The target is a BON domain-containing protein from Actinomycetota.

Target sequence: MKGGGPAERGQPDHYLVQHVREALAADPRVGELHVEVTMAGDRVFITGAVPSEERRTVIAAVVEELLPDHEVSNHVTVEPISGVPEVEQLG

Starting nanobody, numbered sequentially along the chain: QVQLQESGGGLVQAGGSLRLSCAASGRTSGVYGMGWFRQAPGKEREFVAAIGLILGKTNYADSVKGRFTISRDNAKNTVYLQMNSLKPEDTAVYYCAAGPSWKNPASFEYWGQGTQVTVSS

A model of the two together, with the target as the first chain:
């Protein structure tokens, strides 16, 4: 949902970005935060690296619920933590 | 995998109320939304309501706003649909569904068997 005209967002994006970062840091399902959030219009972009697909998906789910009027683009990559074995069969 | 079991359907007179329940069991990894769809005979299945499992945000089809309320009980892994002021047009099989995105119910990939709701005039 959006209100008013094309620029209805109205608020400085850095305050919304900080709010999202705080919510992600507070959510126990997210864990470590190596992600960045940026906004353009009614779109929000999530970038960075996390150790598992589960964490990649939960981050997007948190942002979707926090910002129901934004389109979420999840560009987080999965990069297993060094020293923890990845699935042994690749390919 | 996630298993969904609906209950609470039945026969009710117009103007009456019903509460549907959907219990989720199994592994809920990757499931962040649950909701309800309904399908009347000979019609396409339609969205009714969804709830986010992280913050509890809700979304409703226009046809049920003000009459239906979706809620959750995280301790029981259960979602409810309270249906008030029921109309004959609400007659349908109601399906519980779950998936990765509360905002995008089209992405729901787990479905219950459905429970019949019949509203008589």
């Amino acid at each position: 949902m959006k209100g008013g005209g094309p620029a209805e967002r109205g608020q400085p994006d850095h305050y919304l970005v900080q709010h999202v970062r705080e919510a992600l840091a507070a959510d126990p399902r997210v864990g470590e935060l190596h992600v960045e959030v940026t906004m353009a219009g009614d779109r929000v972009f999530i970038t960075g690296a996390v150790p598992s697909e589960e964490r990649r998906t939960v981050i997007a789910a948190v942002v979707e619920e926090l910002l129901p009027d934004h389109e979420v683009s999840n560009h987080v990559t999965v990069e297993p933590i060094s020293g923890v074995p990845e699935v042994e069969q690749l390919g | 995998q996630v298993q969904l079991q609906e209950s609470g359907g039945g026969l009710v007179q117009a103007g009456g109320s019903l509460r549907l329940s959907c219990a989720a069991s199994g592994r809920t990894s990757g499931v962040y939304g649950m909701g309800w769809f309904r399908q009347a005979p000979g019609k396409e299945r339609e969205f009714v309501a969804a709830i986010g499992l992280i913050l509890g945000k809700t979304n409703y089809a226009d046809s049920v706003k003000g009459r239906f309320t979706i809620s959750r009980d995280n301790a029981k892994n259960t979602v409810y649909l309270q249906m008030n002021s029921l109309k004959p047009e609400d007659t349908a099989v109601y399906y519980c569904a779950a998936g990765p995105s509360w905002k995008n119910p089209a992405s729901f990939e787990y479905w219950g068997q459905g429970t019949q709701v019949t509203v008589s005039s």

All structures and binding effects described here are predicted by computation, and none has been measured in a laboratory.

## Design 1

The nanobody receives histidine in place of Leu55 and tyrosine in place of Gly56 in CDR2, with glutamine in place of Pro100 in CDR3. The starting design has no reliable pose, so these residues have no assignable contacts. Carrying these substitutions, the binder is predicted to attach less firmly. Its position remains uncertain, leaving no contacts to explain the loss.

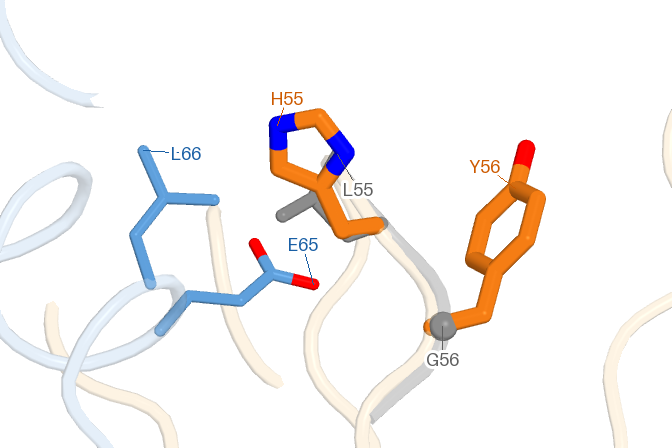
His55 and Tyr56 near target Glu65 and Leu66, with the old binder laid onto the new pose; old side chains are gray, new ones orange and target residues blue. Dashes in these pictures mark polar contacts in a single prediction; the text follows the consensus of the predictions, so the two can differ.

## Design 2

The starting design takes isoleucine in place of Gly52 in CDR2, where contacts are likewise unknown. The predicted outcome for engagement of the target is a loss. No dependable pose emerges. A branched side chain may crowd the loop, though that is conjecture.

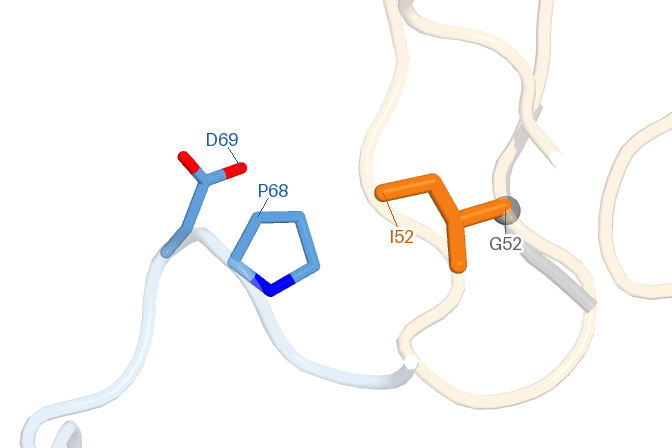
Isoleucine in place of Gly52, with target Pro68 and Asp69 and the old binder laid onto the new pose.

## Design 3

CDR2 takes leucine in place of Ile54, which also has no defined contacts. Predicted binding after this substitution is stronger, and the design becomes the running best.

A credible pose now appears. Leu54 packs against target Arg29 and the helix residues Val58, Ala61 and Val62, while its backbone hydrogen-bonds to Arg29. Leucine branches one carbon farther from the backbone than isoleucine, so the gain probably comes from a better fit to this largely nonpolar patch.

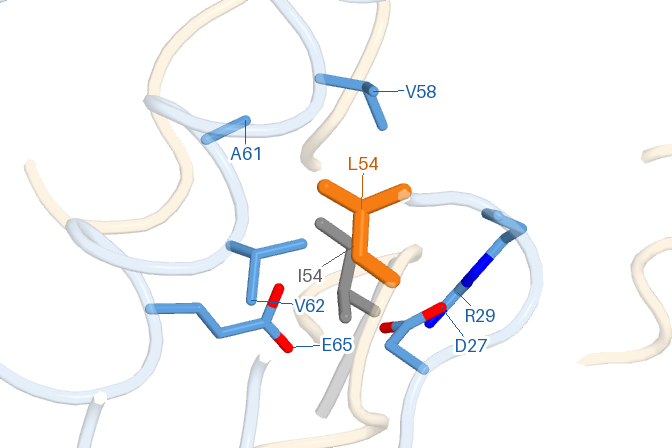
Leucine in place of Ile54, with target Arg29, Val58, Ala61 and Val62.

## Design 4

This design has histidine in place of Tyr32, aspartate in place of Gly56 and tyrosine in place of Trp102. In CDR1, Tyr32 packs on target Thr57, Val58 and Ala61 and hydrogen-bonds to Thr57 and the Val58 backbone. Gly56 bonds through its backbone to target Glu65, and Trp102 in CDR3 rests on Glu65 and Pro68.

Together the substitutions leave an about equally good binder in the prediction, and design 3 stays the running best. His32 keeps all but the Val58 hydrogen bond, Asp56 keeps its backbone bond, and Tyr102 gives up Pro68. Binder Leu54 also loses Val58, and Lys57 its bond to the Glu65 backbone. The contacts do not explain why these losses cost so little.

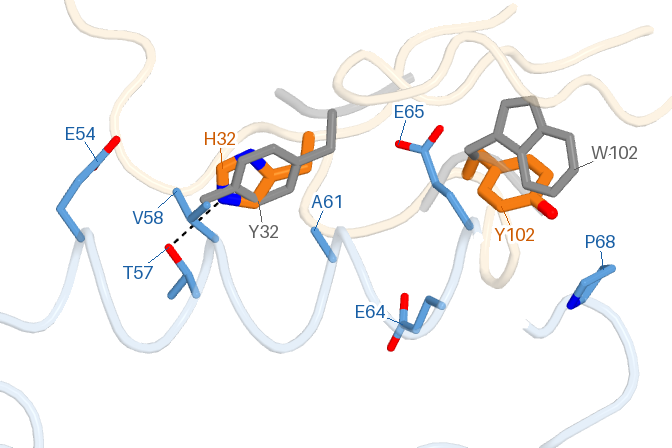
His32 and Tyr102, with target Thr57, Val58, Ala61, Glu65 and Pro68.

## Design 5

The substitutions are methionine in place of Leu55, tyrosine in place of Lys57 and valine in place of Ser101. Leu55 lies against target Val62, Glu65 and Leu66, with a backbone bond to Glu65. Lys57 packs on and hydrogen-bonds to Glu65, and Ser101 in CDR3 hydrogen-bonds to target Glu64.

As a result, predicted affinity decreases sharply, and the pose becomes unreliable. Valine cannot supply serine's hydroxyl bond, but either CDR2 substitution could also be responsible.

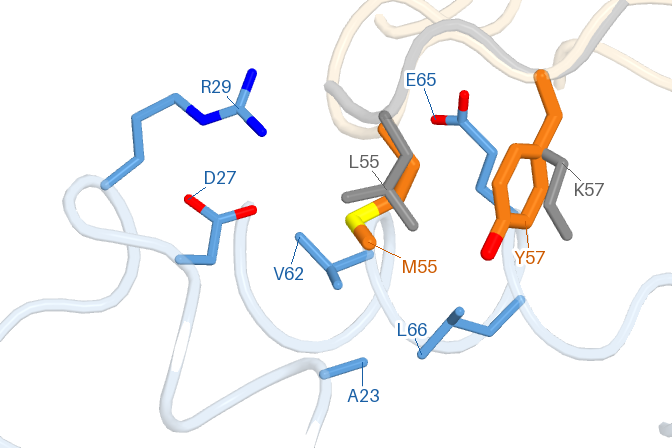
Met55 and Tyr57 laid onto the earlier pose, with target Val62, Glu65 and Leu66.

## Design 6

Here the binder has phenylalanine in place of Gly52, glutamine in place of Lys57 and arginine in place of Ser101. Gly52 only grazes target Glu65, Lys57 bonds to it, and Ser101 bonds to Glu64.

In the modelled evaluation, the combination hurts binding badly, and no clear pose survives. Arginine might seem suited to these glutamates, but large side chains at 52 and 101 may not fit so near the helix. Their effects cannot be separated.

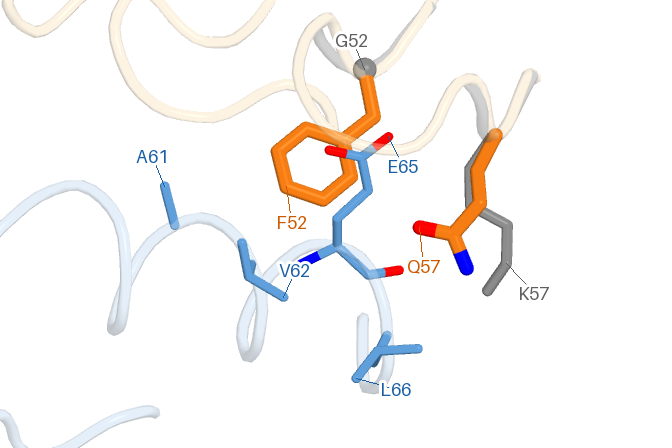
Gln57 and Phe52 laid onto the earlier pose, with target Ala61, Val62, Glu65 and Leu66.

## Design 7

The only substitution is tyrosine in place of Trp102, which covers target Glu65 and Pro68. Carrying it, the binder is expected to attach less firmly. Tyr102 retains Glu65 but no longer reaches Pro68. Proline packs well against aromatic rings, so the smaller ring probably sacrifices useful contact in this background.

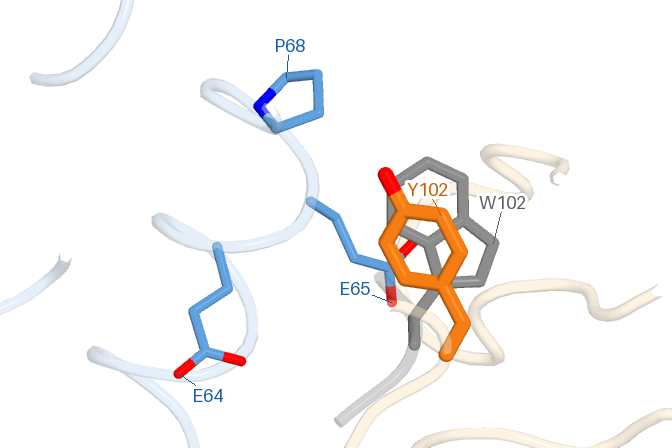
Tyrosine in place of Trp102, with target Glu64, Glu65 and Pro68.

## Design 8

CDR2 takes lysine in place of Gly52, valine in place of Leu54 and valine in place of Leu55. Gly52 brushes target Glu65, while the leucines together cover Arg29 and the helix face from Val58 to Leu66.

The computed outcome for engagement is a large loss, with no trustworthy pose. Valine is shorter than leucine and branches early like isoleucine, so it may fail to fill the patch. Crowding by Lys52 is another possibility.

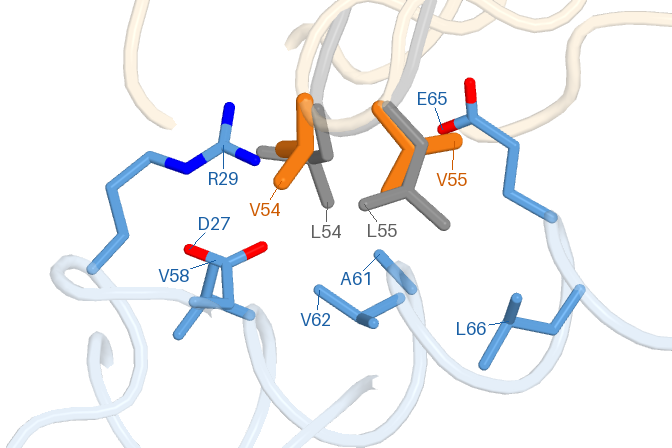
Val54 and Val55 laid onto the earlier pose, with target Arg29, Val58, Ala61, Val62, Glu65 and Leu66.

## Design 9

The binder receives tyrosine in place of each of Leu54, Lys57 and Trp102. Leu54 occupies the target patch between Arg29 and Val62, the other two contact Glu65, and Trp102 also meets Pro68.

Predicted binding after these substitutions is much weaker, and the binder cannot be placed with confidence. Tyr102 alone keeps a pose in design 7, so the added damage likely comes from a bulky ring at 54, 57 or both.

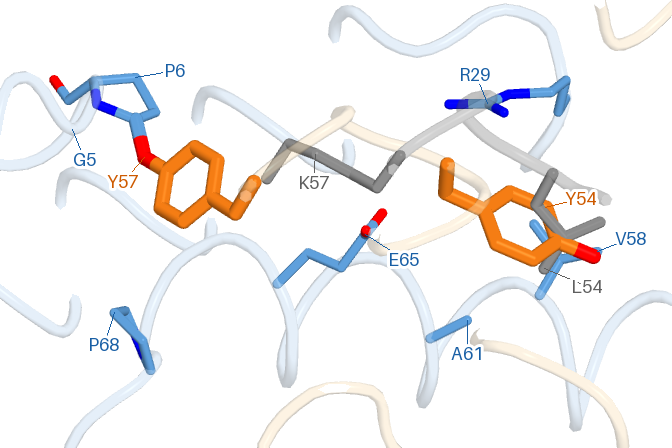
Tyr54 and Tyr57, with target Arg29, Val58, Ala61 and Glu65.

## Design 10

This design combines histidine in place of Tyr32, alanine in place of Lys57 and tyrosine in place of Trp102. Tyr32 engages target Thr57, Val58 and Ala61, Lys57 packs and bonds at Glu65, and Trp102 spans Glu65 and Pro68.

The substitutions leave the nanobody a stronger binder in the prediction, and all three pass into the new running best. His32 keeps the packing and the Thr57 hydrogen bond. Ala57 still packs on Glu65 and bonds to it through its own backbone, and Tyr102 also touches Glu65. Binder Lys103 gains a hydrogen bond to the backbone of target Leu67.

Design 4 shares His32 and Tyr102 without a gain, which hints that trimming residue 57 lets the loops settle. That design also carries Asp56, however, so alanine's effect is not isolated.

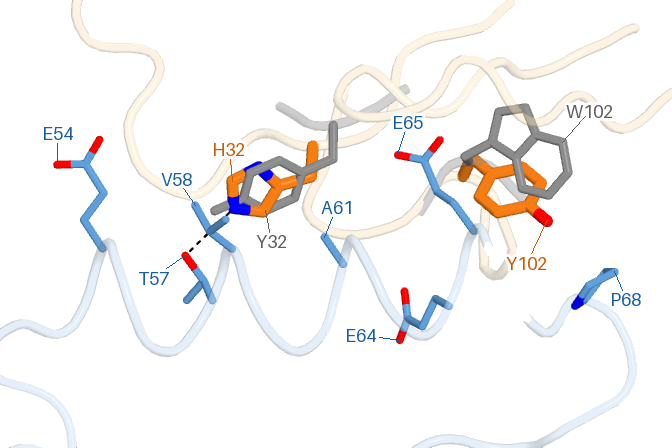
His32 and Tyr102, with target Thr57, Val58, Ala61, Glu65 and Pro68.

## Design 11

CDR1 takes serine in place of Gly30, which lightly touches target Thr57. As a result, computed affinity decreases. Ser30 makes no lasting contact, binder His32 loses its Thr57 bond, and both His32 and Leu54 lose target Val58. In this background, replacing the flexible glycine may shift the neighboring residues.

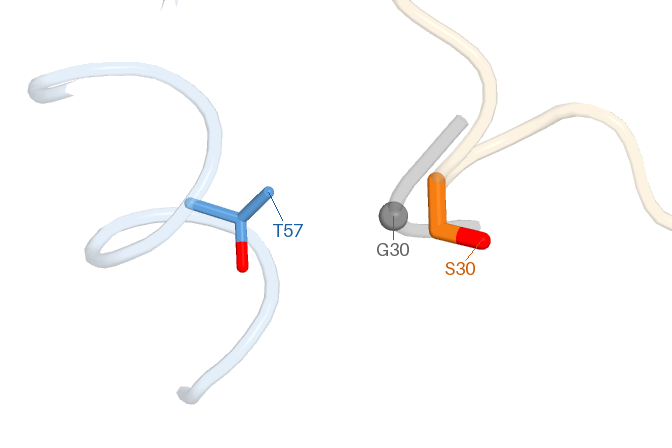
Serine in place of Gly30, with target Thr57.

## Design 12

The running best takes aspartate in place of Gly56, whose backbone bonds to target Glu65. On evaluation, this is predicted neither to help nor to hurt binding appreciably, and it is not kept. The bond persists, probably because it does not depend on the side chain. Even a negative charge appears tolerable here.

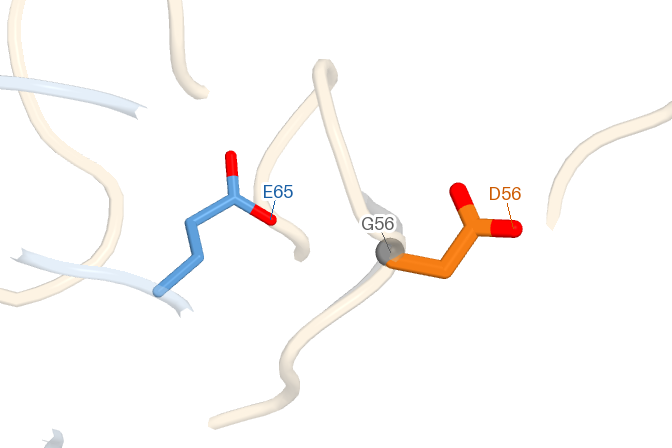
Aspartate in place of Gly56, with target Glu65.

## Design 13

This design has glycine in place of His32, which packs on target Thr57, Val58 and Ala61 and hydrogen-bonds to Thr57. Carrying this substitution, the binder is predicted to attach far less firmly, and it has no definite pose. The ring at 32, whether tyrosine or histidine, likely anchors CDR1 to the helix.

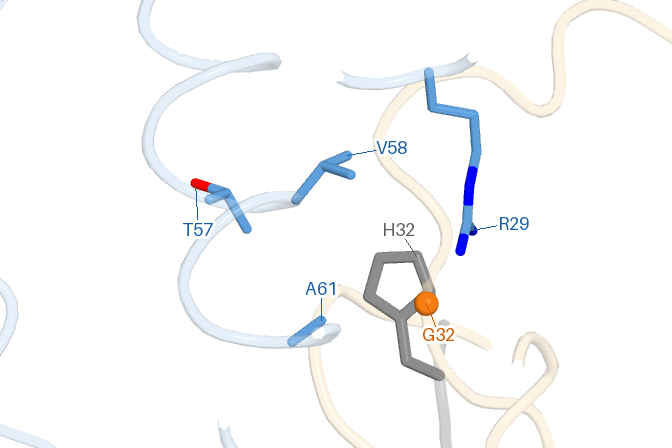
Glycine in place of His32, with target Thr57, Val58 and Ala61.

## Design 14

The binder takes histidine in place of both Ser29 and Gly30 in CDR1, and lysine in place of Leu53 in CDR2. The first two skim target Glu54 and Thr57 respectively, and the Leu53 backbone bonds to Glu65.

The predicted outcome for engagement is a large loss. The new residues keep those contacts and add none, while binder His32 loses both its bond and its packing with target Thr57. The added bulk may displace CDR1, though Lys53 could contribute too.

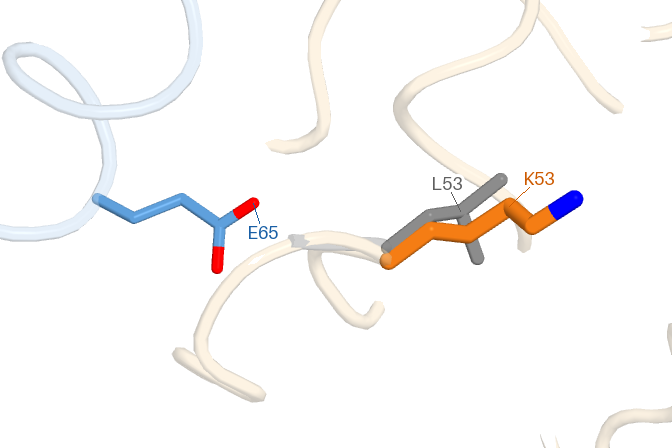
Lysine in place of Leu53, with target Glu65.

## Design 15

The substitutions are arginine in place of Ser29, isoleucine in place of His32 and arginine in place of Ser101. Ser29 is marginally in contact with target Glu54, His32 sits on Thr57, Val58 and Ala61, and Ser101 bonds to Glu64.

Modelled binding after these substitutions is far weaker, without a convincing pose. Losing the ring at 32 could suffice, as design 13 suggests, so the cost of the arginines is unknown.

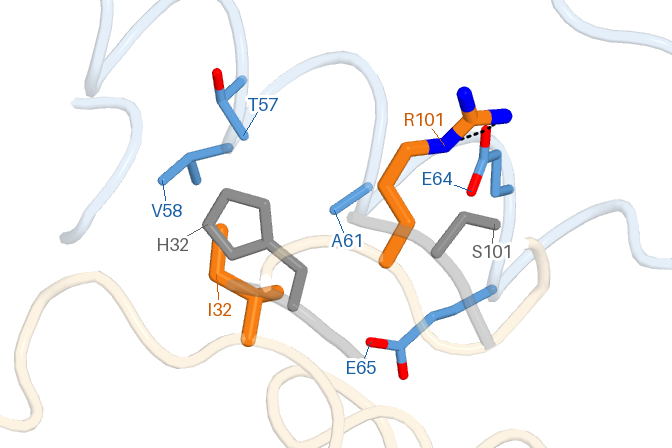
Ile32 and Arg101, with target Thr57, Val58, Ala61, Glu64 and Glu65.

## Design 16

CDR2 receives methionine in place of Leu53, phenylalanine in place of Leu55 and threonine in place of Gly56. Each original residue bonds to target Glu65 through its backbone, and Leu55 also packs on Glu65 and Leu66.

These substitutions leave a much weaker binder in the prediction. Met53 and Phe55 keep their contacts, and Phe55 adds target Val62. However, binder Thr56 and Ala57 lose their backbone bonds to Glu65, and His32 its bond to target Thr57. Threonine's branching may distort the loop, though no substitution is isolated.

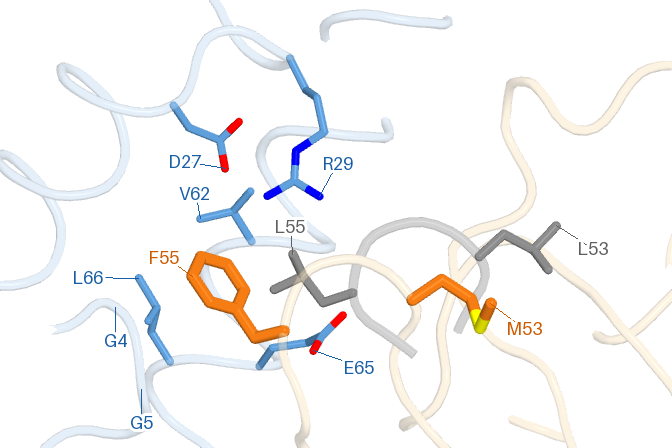
Phe55 and Met53, with target Val62, Glu65 and Leu66.

## Design 17

CDR3 takes aspartate in place of Tyr102, which packs on target Glu65. As a result, predicted affinity decreases steeply, and the pose is no longer reliable. Aspartate removes the aromatic surface and puts a negative charge near Glu64 and Glu65, and both effects probably count against it.

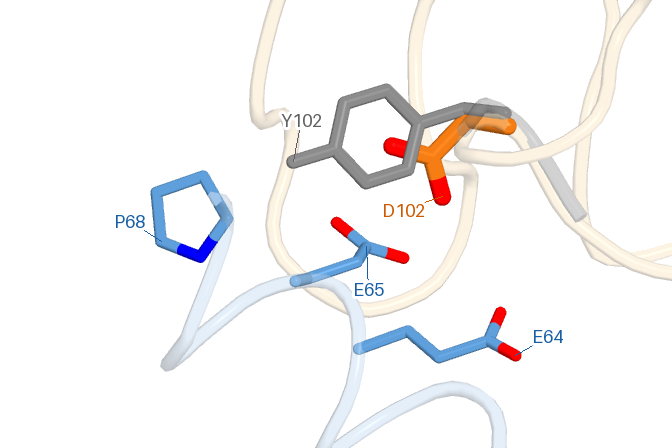
Asp102 laid onto the earlier pose, with target Glu64, Glu65 and Pro68.

## Design 18

This design has serine in place of Gly30, tyrosine in place of Leu55 and aspartate in place of Gly56. Gly30 grazes target Thr57, Leu55 packs on Glu65 and Leu66, and both CDR2 residues make backbone bonds to Glu65.

In the computed evaluation, the combination helps binding, and it becomes the running best. Tyr55 keeps leucine's contacts, adds packing on target Val62 and hydrogen-bonds to Asp27. Ser30 and Asp56 preserve their predecessors' contacts, although binder His32 loses its Thr57 bond. Since Ser30 alone is unfavorable and Asp56 alone is neutral, Tyr55 is the likeliest source of the gain, though it is never tested alone.

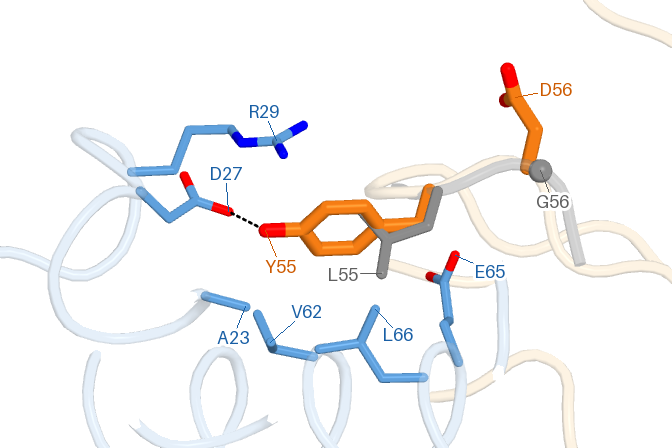
Tyr55 and Asp56, with target Asp27, Val62, Glu65 and Leu66.

## What this target wants

Design 18 is the overall best, carrying Ser30, His32, Leu54, Tyr55, Asp56, Ala57 and Tyr102. It is predicted to bind far better than the start, with moderate confidence in the interface.

Final sequence: QVQLQESGGGLVQAGGSLRLSCAASGRTSSVHGMGWFRQAPGKEREFVAAIGLLYDATNYADSVKGRFTISRDNAKNTVYLQMNSLKPEDTAVYYCAAGPSYKNPASFEYWGQGTQVTVSS

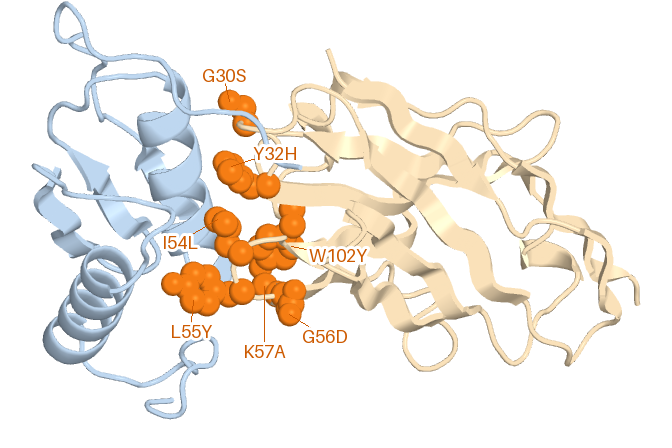
The final complex, with the target pale blue, the binder pale orange and side chains that differ from the start as orange spheres.

The predictions favor a binder that covers the target helix from Thr57 to Leu66 and holds Glu65 with the CDR2 backbone across positions 53 to 57. Leucine at binder position 54 has the clearest support, packing on target Arg29, Val58, Ala61 and Val62. Tyrosine at 55 appears to extend that packing and reach target Asp27. Alanine suffices at binder position 57, and glycine or aspartate at 56.

On either side, the predictions favor rings: histidine or tyrosine at binder position 32, and tyrosine or tryptophan at 102, depending on the background. Binder Ser101 bonds to target Glu64, and Lys103 packs on Glu64 and Pro68 while bonding to the backbone of Leu67, Pro68 and His70. At the edges, binder Ser29 bonds to target Glu54, and framework Arg72 lies near the like-charged target Arg29, a possible repulsion that remains untested.

The predictions disfavor glycine at binder position 32, aspartate at 102, and isoleucine at 52 or 54. Other large residues at 52, replacements for Ser101, tyrosine at 57 and threonine at 56 also warrant caution, though they appear only in combinations. Despite the target's acidic residues, every design that adds a lysine or arginine fares much worse in the predictions, which suggests that fit matters more here than added positive charge.